Designing a minibinder against CheD

This site on CheD from Vibrio caribbeanicus mixes hydrophobic side chains with polar groups and loop backbone. A binder has to cover the greasy parts while replacing the water that it strips from the polar ones. Every structure and outcome here is computed, and nothing has been measured.

The target sequence is: MSKIYVPIGEYRVGNSKDVLHALLGSCVGVAILCAKKDVYGLAHCLLPSAECGQSSGDSRYVDRAIYALLDEMKLLAHEYKYANAVIAGGGNMTMPESTESNKLIGDANVREAEACLNKLGIHISHKDTLGMEGRKMIVYGLDNSCEIQMISRNSAS

The starting binder, a 91-residue miniprotein, is: QRNYEMVSDLLVVVNDDGEVIAEALAFINDDDEVSLQFFNKEGDELFVVRIKYDKSKESLKEAIAKLIDKTKEEYGDVFGDNFSIEFAELR

Predicted complex (target, then binder):
């Protein structure tokens, strides 16, 4: 079983022999799982949308990374129905709890991920997003599953 | 066009070869402290450093810079002789 770390702004693809993982604060993790094709992906994005004229390959942006991930997984549009997605992260790590949603990068990241997946017709099977905690996101290829572990802001546990 | 400040809640520890060898999450906790919680590349918790943070006196980035200095003083031997701690967005 190969353990694959997904750095910020990057994505990785694996199969049933692999475990993909990322550490998430205000960044969003987007996992795409397709047992039918034995392919699993995880994107680790820090920014919601690329500016007009930005490179389409800039996987730091959610709207670019999801398409890049699907291409690397070799999923065609008619195969999206065989996949499901999991969204995690987008937490408010350092801003007051009362901070308006439009000033929180995490909220924007989650909204963009949801919008992109919905537009593509990819089922979102689970979300563990927002709030004020960090997360570790883990895709288990063998089990066709995704685990999300909370990282406490107060380190008491 | 960008409504958000630089992403400052994720930092990376980088060795002389430019490789990321650890990550840290920045938190503001219930006691008006900012902390960096460090993890290795397997996601295991390593240690936490904290300082008092008064936003009327300094920026979050300045407080994190102090935390970086504290990390090097208290836990520098964890990462070997030559490393930097950087905001992940700036890489």
């Amino acid at each position: 079983m190969s353990k694959i770390y997904v750095p910020i702004g990057e994505y990785r693809v694996g199969n049933s022999k692999d475990v993909l993982h990322a550490l998430l604060g205000s960044c969003v993790g987007v996992a795409i799982l397709c047992a039918k094709k034995d392919v699993y992906g995880l994107a680790h994005c820090l920014l919601p949308s690329a500016e007009c004229g930005q490179s389409s390959g800039d996987s730091r942006y959610v709207d670019r990374a999801i398409y890049a991930l699907l291409d690397e997984m070799k999923l065609l549009a008619h195969e999206y129905k065989y996949a499901n997605a999991v969204i995690a992260g987008g937490g408010n790590m350092t801003m007051p709890e009362s901070t308006e949603s439009n000033k929180l990068i995490g909220d924007a990241n989650v909204r963009e991920a949801e919008a992109c997946l919905n537009k593509l017709g990819i089922h979102i099977s689970h979300k563990d997003t927002l709030g004020m905690e960090g997360r570790k996101m883990i895709v288990y290829g063998l089990d066709n599953s995704c685990e999300i572990q909370m990282i406490s802001r107060n380190s008491a546990s | 066009q960008r409504n958000y400040e630089m992403v400052s809640d994720l930092l990376v520890v980088v060795n002389d070869d430019g490789e990321v060898i650890a990550e840290a999450l920045a938190f503001i906790n219930d006691d008006d402290e900012v902390s960096l919680q460090f993890f290795n590349k397997e996601g295991d918790e390593l240690f936490v450093v904290r300082i008092k943070y008064d936003k009327s006196k300094e920026s979050l980035k300045e407080a994190i810079a102090k935390l970086i200095d504290k990390t090097k003083e208290e836990y520098g031997d964890v990462f070997g002789d030559n490393f930097s701690i950087e905001f992940a967005e700036l890489r």

Each step edits the parent, meaning the best design so far, and is compared with it.

The first change, V7A with L10A, seems to help predicted binding. Binder residue 7 moves from target Ile105 to Leu46, and Ala10 only grazes the target Ile8 that Leu10 rested against. Binder Glu23 now touches Ile8 and hydrogen-bonds to its backbone. The smaller side chains may let the binder settle differently, though neither can be credited alone. Both carry forward.

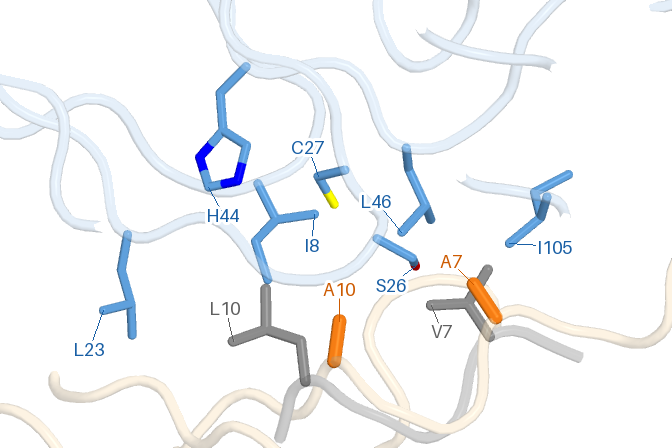
V7A and L10A near target Ile8, Leu46 and Ile105, with old side chains gray, new ones orange and target residues blue. These views use one predicted model apiece and draw its polar contacts as dashes; the discussion ignores those that don't recur across predictions.

Our model suggests that R2H with E23L greatly hinders recognition of the target. The new leucine still lies against target Tyr5 and Ile8 but cannot make the hydrogen bonds of Glu23. Binder Arg2 had only a glancing contact to lose, so E23L is the likelier cause.

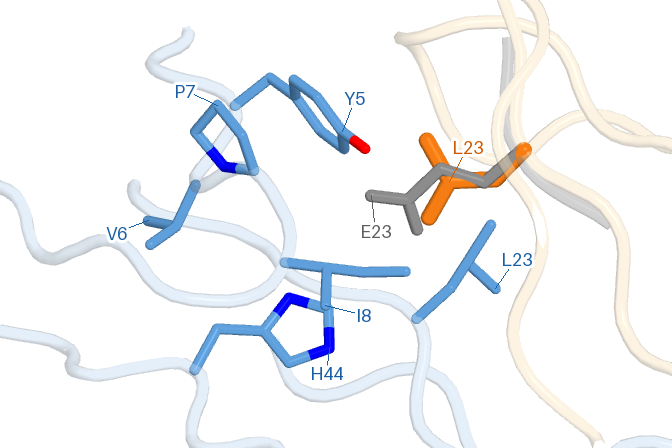
E23L beside target Tyr5, Ile8 and Leu23.

The variant with A7I and A10P has far lower predicted affinity than the parent. It finds no reliable placement on the target, so its contacts cannot be read. Proline may disrupt the binder's first strand, or isoleucine may crowd the interface.

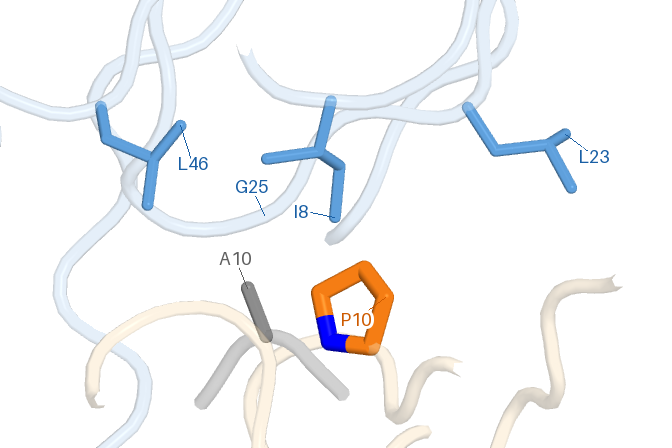
A10P with target Ile8, Gly25 and Leu46.

When D9E and E33M are introduced, the modelled complex is weaker. Binder Glu9 keeps the aspartate's hydrogen bonds to target Ser26, and Met33 gives up only marginal contacts. However, binder Leu25 comes away from target Leu24 and Met93, perhaps because the longer acid shifts the fit.

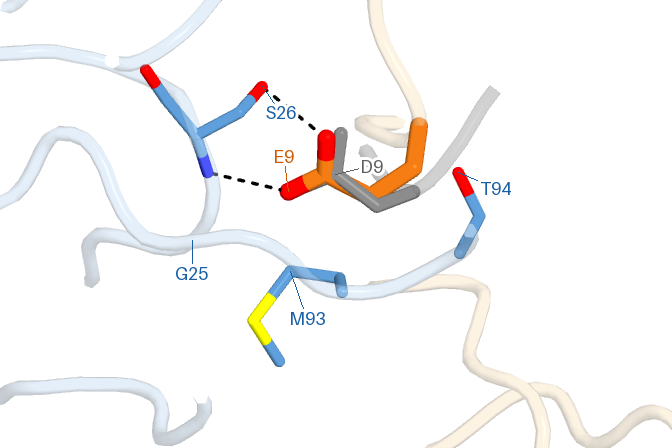
D9E beside target Gly25, Ser26 and Met93.

With L25M, the prediction is that the binder may well bind more avidly. This second-strand residue stays against target Leu24 and Met93 while trading Leu23 for Gly25. Further off, binder Glu5 gains hydrogen bonds to the backbone of target Lys103 and Ile105, though a few contacts elsewhere lapse. Flexible, unbranched methionine plausibly fits this surface better, and the variant becomes the parent.

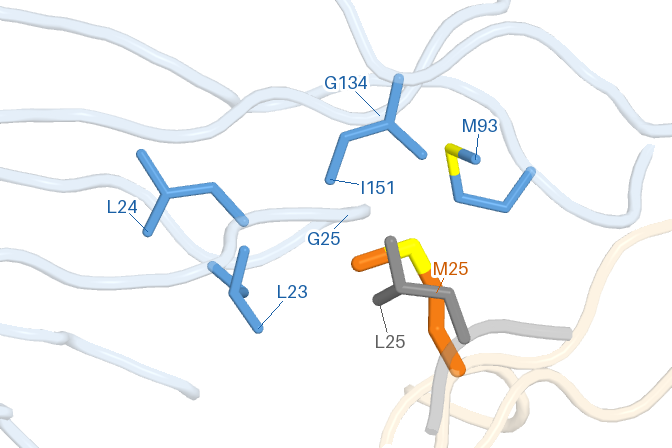
L25M among target Leu23, Leu24, Gly25 and Met93.

Under the variant with F39Y and R91M, interaction with the target is expected to be favoured. The binder's ring at position 39 stays on target Leu23 but leaves Ile151, while residue 91 skims target Arg60 as before. These contacts do not explain the gain. Both edits are kept.

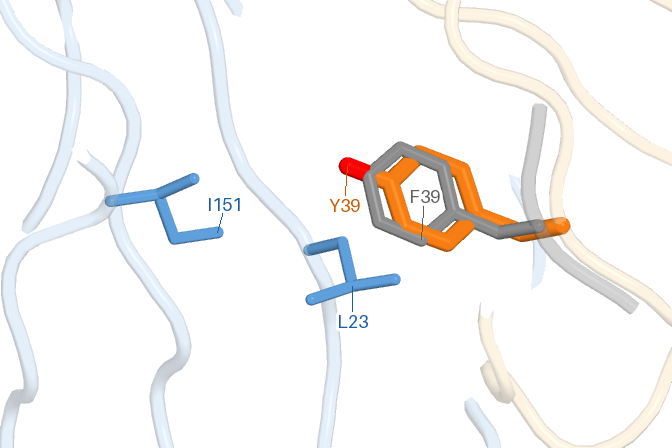
F39Y with target Leu23 and Ile151.

The change combining A10S and M25F seems to hurt predicted binding. Binder Phe25 lies on target Ile8 and Leu23, away from the methionine's place on Leu24 and Gly25, while Ser10 makes only light contact. A rigid ring may not fit where methionine does, although the serine could also contribute.

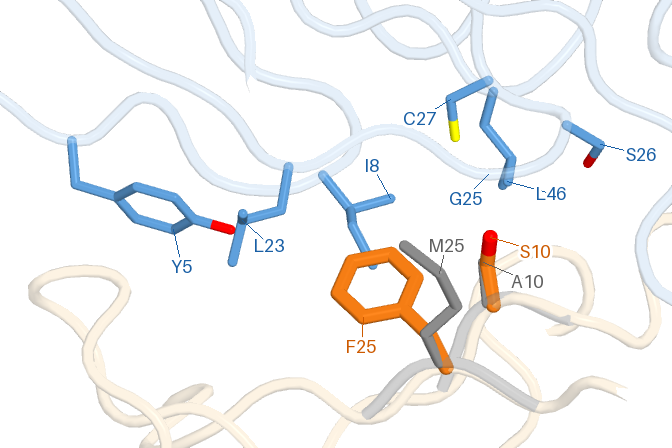
M25F and A10S near target Ile8, Leu23, Gly25 and Cys27.

Our model suggests that E23Y with G43S strongly hinders recognition. Binder Tyr23 covers target Tyr5, Pro7 and Ile8 but lacks the glutamate's hydrogen bonds, which a ring apparently cannot make up for. Binder position 43 loses only faint contacts, though replacing a glycine could strain its loop.

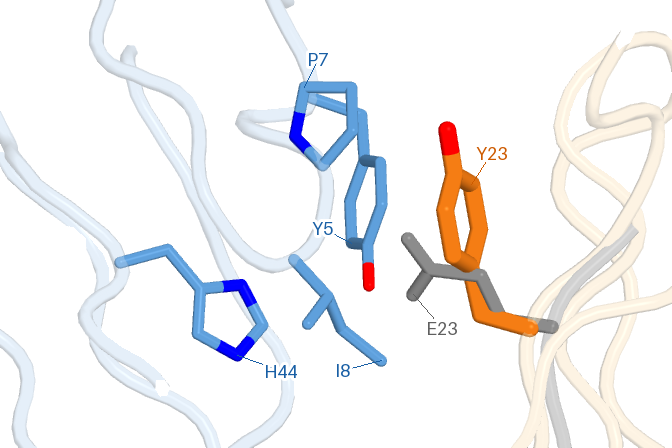
E23Y beside target Tyr5, Pro7 and Ile8.

For the variant with N3D and A7G, computed affinity is lower than the parent's. Binder Asp3 gains a salt bridge to target Lys103, but Gly7 has no methyl group to set against target Leu46, and binder Glu5 loses its hydrogen bond to Ile105. These losses appear to outweigh the new charge pair.

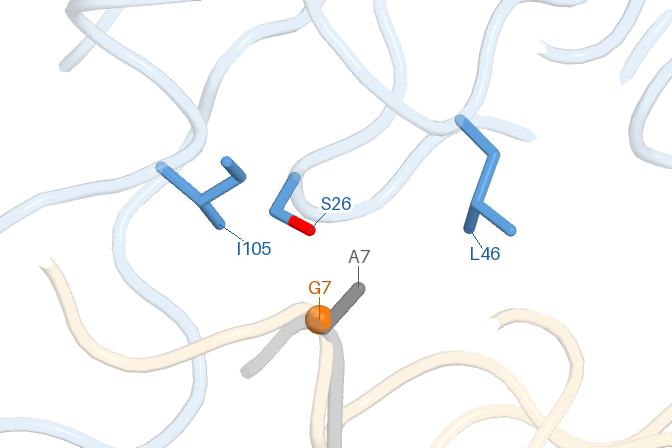
A7G with target Ser26, Leu46 and Ile105.

When Y4P and M25L are introduced, the predicted complex is much weaker. Binder Tyr4 nestles among target Pro48, Lys103, Leu104, Ile105 and Ala108, and proline holds none of them. That loss probably matters greatly, but M25L also undoes an earlier gain and gives up target Leu24.

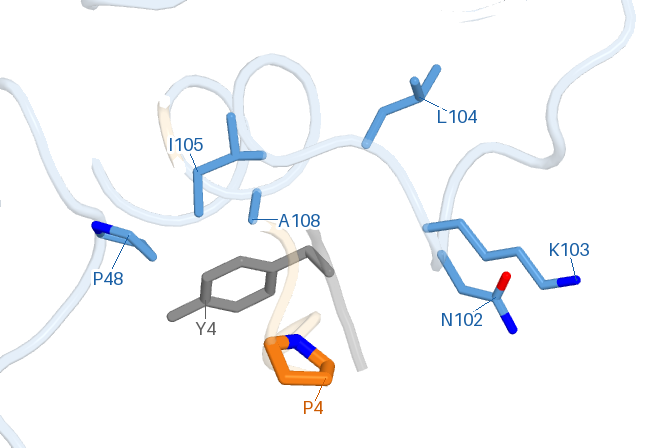
Y4P with target Pro48, Lys103, Leu104, Ile105 and Ala108.

With Y4V and D9Q, the modelled binder may well bind far less avidly. Binder Val4 makes no lasting target contact, and Gln9 abandons target Ser26 for Thr94. Binder Glu5 also loses its hydrogen bonds, suggesting that the N-terminal loop slips out of position.

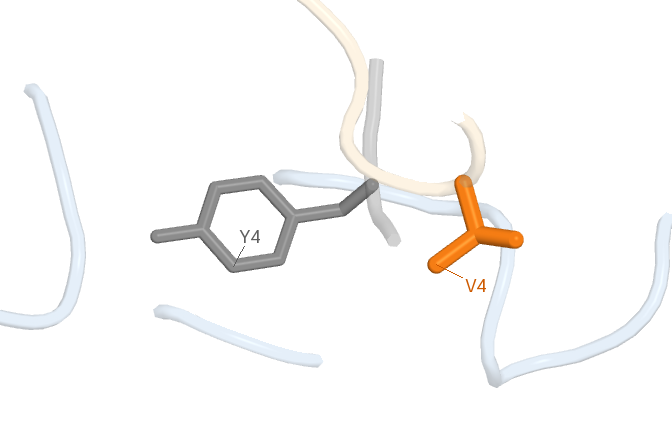
Y4V, with the old binder laid onto the new pose and no target residue near enough to draw.

Under A10E with N29K, the interaction is predicted to be disfavoured. Unlike alanine, binder Glu10 hydrogen-bonds to the backbone of target Gly25, Ser26 and Cys27, and Lys29 reaches target Ser155. Yet binder Ala7 leaves Leu46 and Glu5 leaves Ile105. Making room for a large, charged group may cost more than its bonds return.

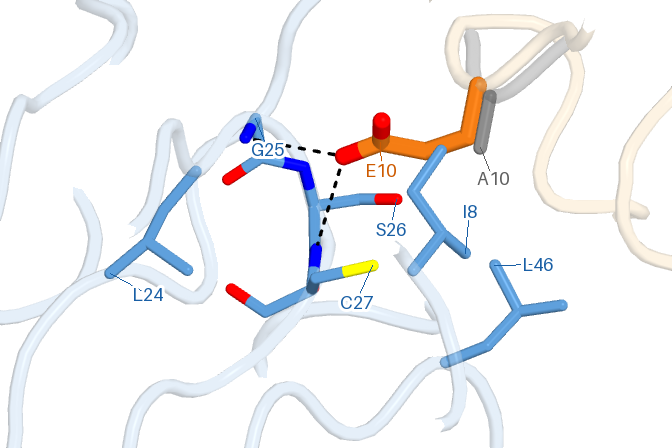
A10E beside target Gly25, Ser26, Cys27 and Leu46.

The change pairing N3L with E89M seems to hurt computed binding. Binder Leu3 settles on target Ile105, while nearby Glu5 loses its hydrogen bonds to the target backbone. Binder Met89 keeps its backbone bond to target Arg60 but drops the contact with Leu47. Either edit could be responsible.

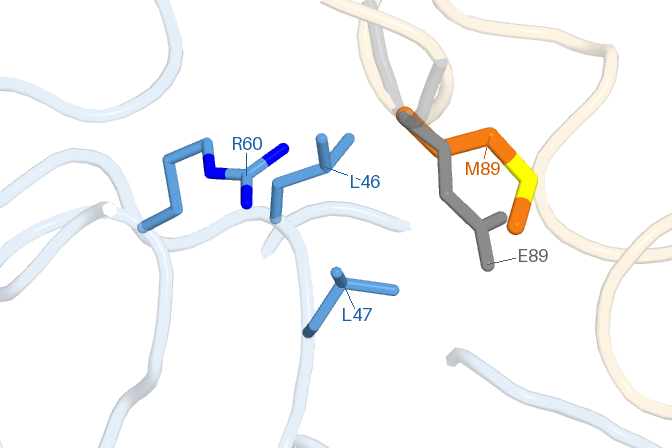
E89M with target Leu46, Leu47 and Arg60.

Our model suggests that E23M with N29Y severely hinders recognition. Binder Tyr29 gains packing against target Arg153, and Met23 still touches target Tyr5 and Ile8, but without hydrogen bonds. Leucine and tyrosine at position 23 share that deficit, which points to the carboxylate, although each comes with a second edit.

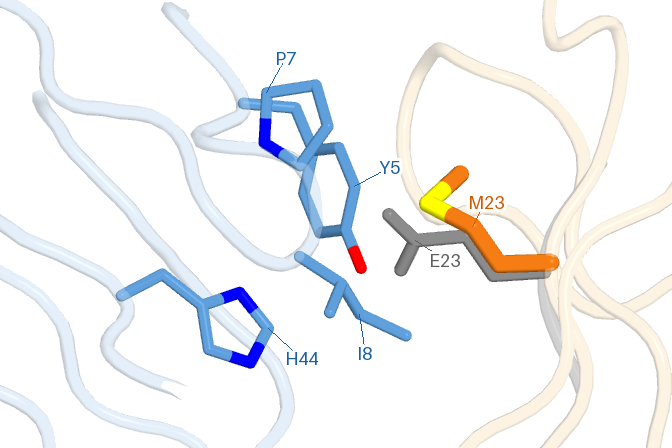
E23M beside target Tyr5, Pro7 and Ile8.

Variant D9S has lower predicted affinity than the parent. Serine still hydrogen-bonds to target Ser26 and touches Met93, but binder Tyr4 loses target Pro48 and Glu5 loses Ile105. Taken with glutamate and glutamine, this suggests that aspartate's particular length and charge help position the surrounding loop.

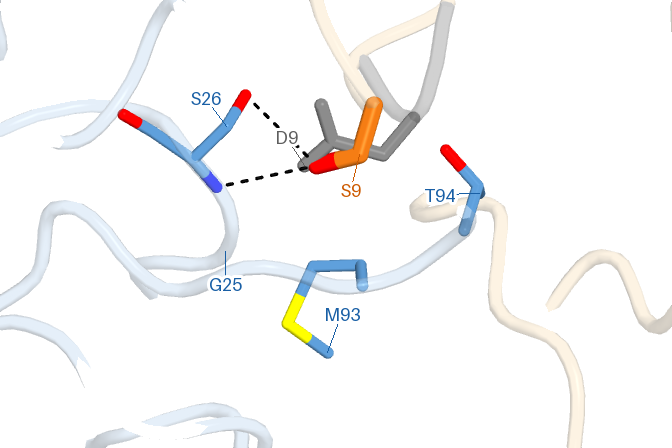
D9S beside target Ser26 and Met93.

When A10M is introduced, the computed complex is much weaker. Methionine presses against target Ile8 and Cys27, where alanine hardly reaches the surface, while binder Ala7 and Glu5 lose their hold on target Leu46 and Ile105. This lone edit suggests that bulk at position 10 pries the neighbouring loop away.

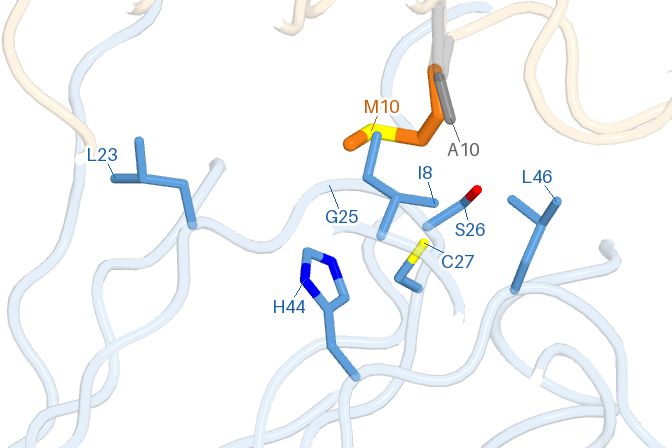
A10M among target Ile8, Cys27 and Leu46.

With A10I and E89D, the binder is expected to bind far less avidly. Binder Ile10 likewise meets target Ile8 and Cys27 as Glu5 parts from Ile105, and binder Asp89 loses the backbone hydrogen bond to target Arg60. Crowding at position 10 is again plausible, though the shorter acid may add to the loss.

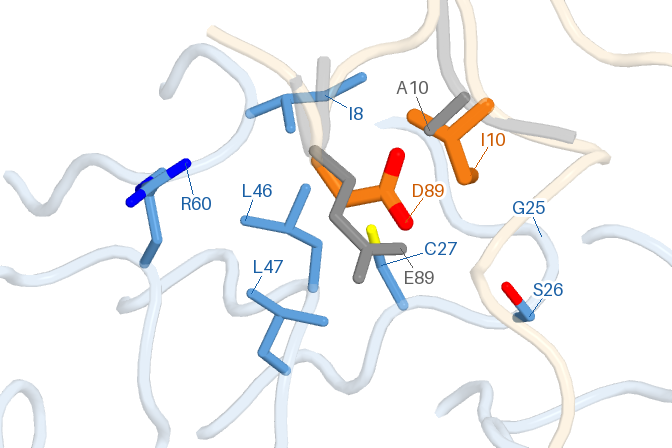
E89D and A10I with target Ile8, Cys27, Leu47 and Arg60.

Under I28F with A88V, the modelled interaction is disfavoured. Binder Phe28 retains the backbone bonds to target Met93 and Arg153 and the contact with Thr94, while Val88 adds contact with target Ile8. The contacts offer no clear reason for the decline.

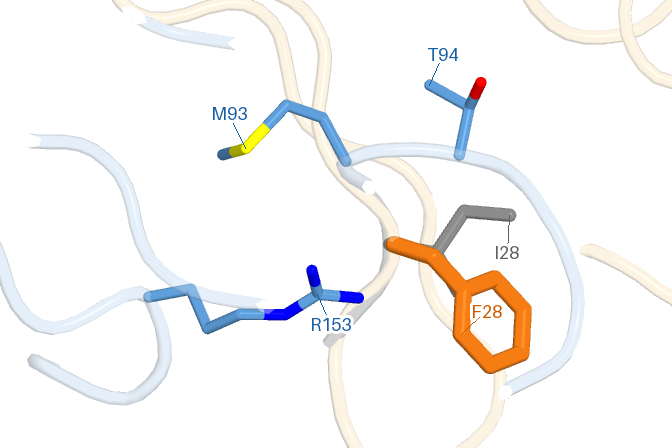
I28F beside target Met93, Thr94 and Arg153.

The best design overall comes from the sixth step and carries V7A, L10A, L25M, F39Y and R91M. It is predicted to bind far better than the start, with a confidently modelled interface.

Its sequence is: QRNYEMASDALVVVNDDGEVIAEAMAFINDDDEVSLQFYNKEGDELFVVRIKYDKSKESLKEAIAKLIDKTKEEYGDVFGDNFSIEFAELM

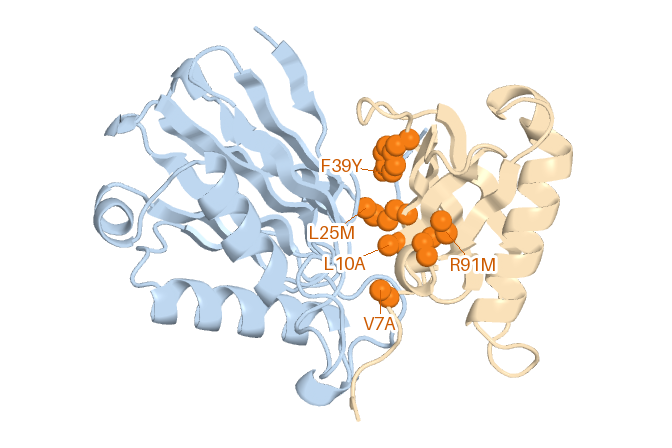
The final complex, with the target pale blue, the binder pale orange and the side chains that differ from the start as orange spheres.

The predictions favour a binder whose N-terminal loop lies snugly on CheD, with Tyr4 in the patch around target Pro48 and Leu104, and Glu5 bonded to the backbone of target Lys103 and Ile105. They favour aspartate at binder position 9, facing target Ser26, and glutamate at 23, bonded to target Tyr5 and the Ile8 backbone. Alanine fares best among the residues tried at binder positions 7 and 10, as does methionine at 25, over target Leu24 and Gly25. Binder Phe27, Tyr39 and Leu60 supply further packing, Asp30 bonds to target Asn154, and the backbone of Ile28, Ala88 and Glu89 holds target Met93, Arg153 and Arg60.

The predictions argue against bulk at position 10, against losing the ring at 4, and against replacing the acids at 9 and 23, although much of this evidence comes from paired edits. A new local contact does not appear to pay when it unseats the binder's N-terminal loop.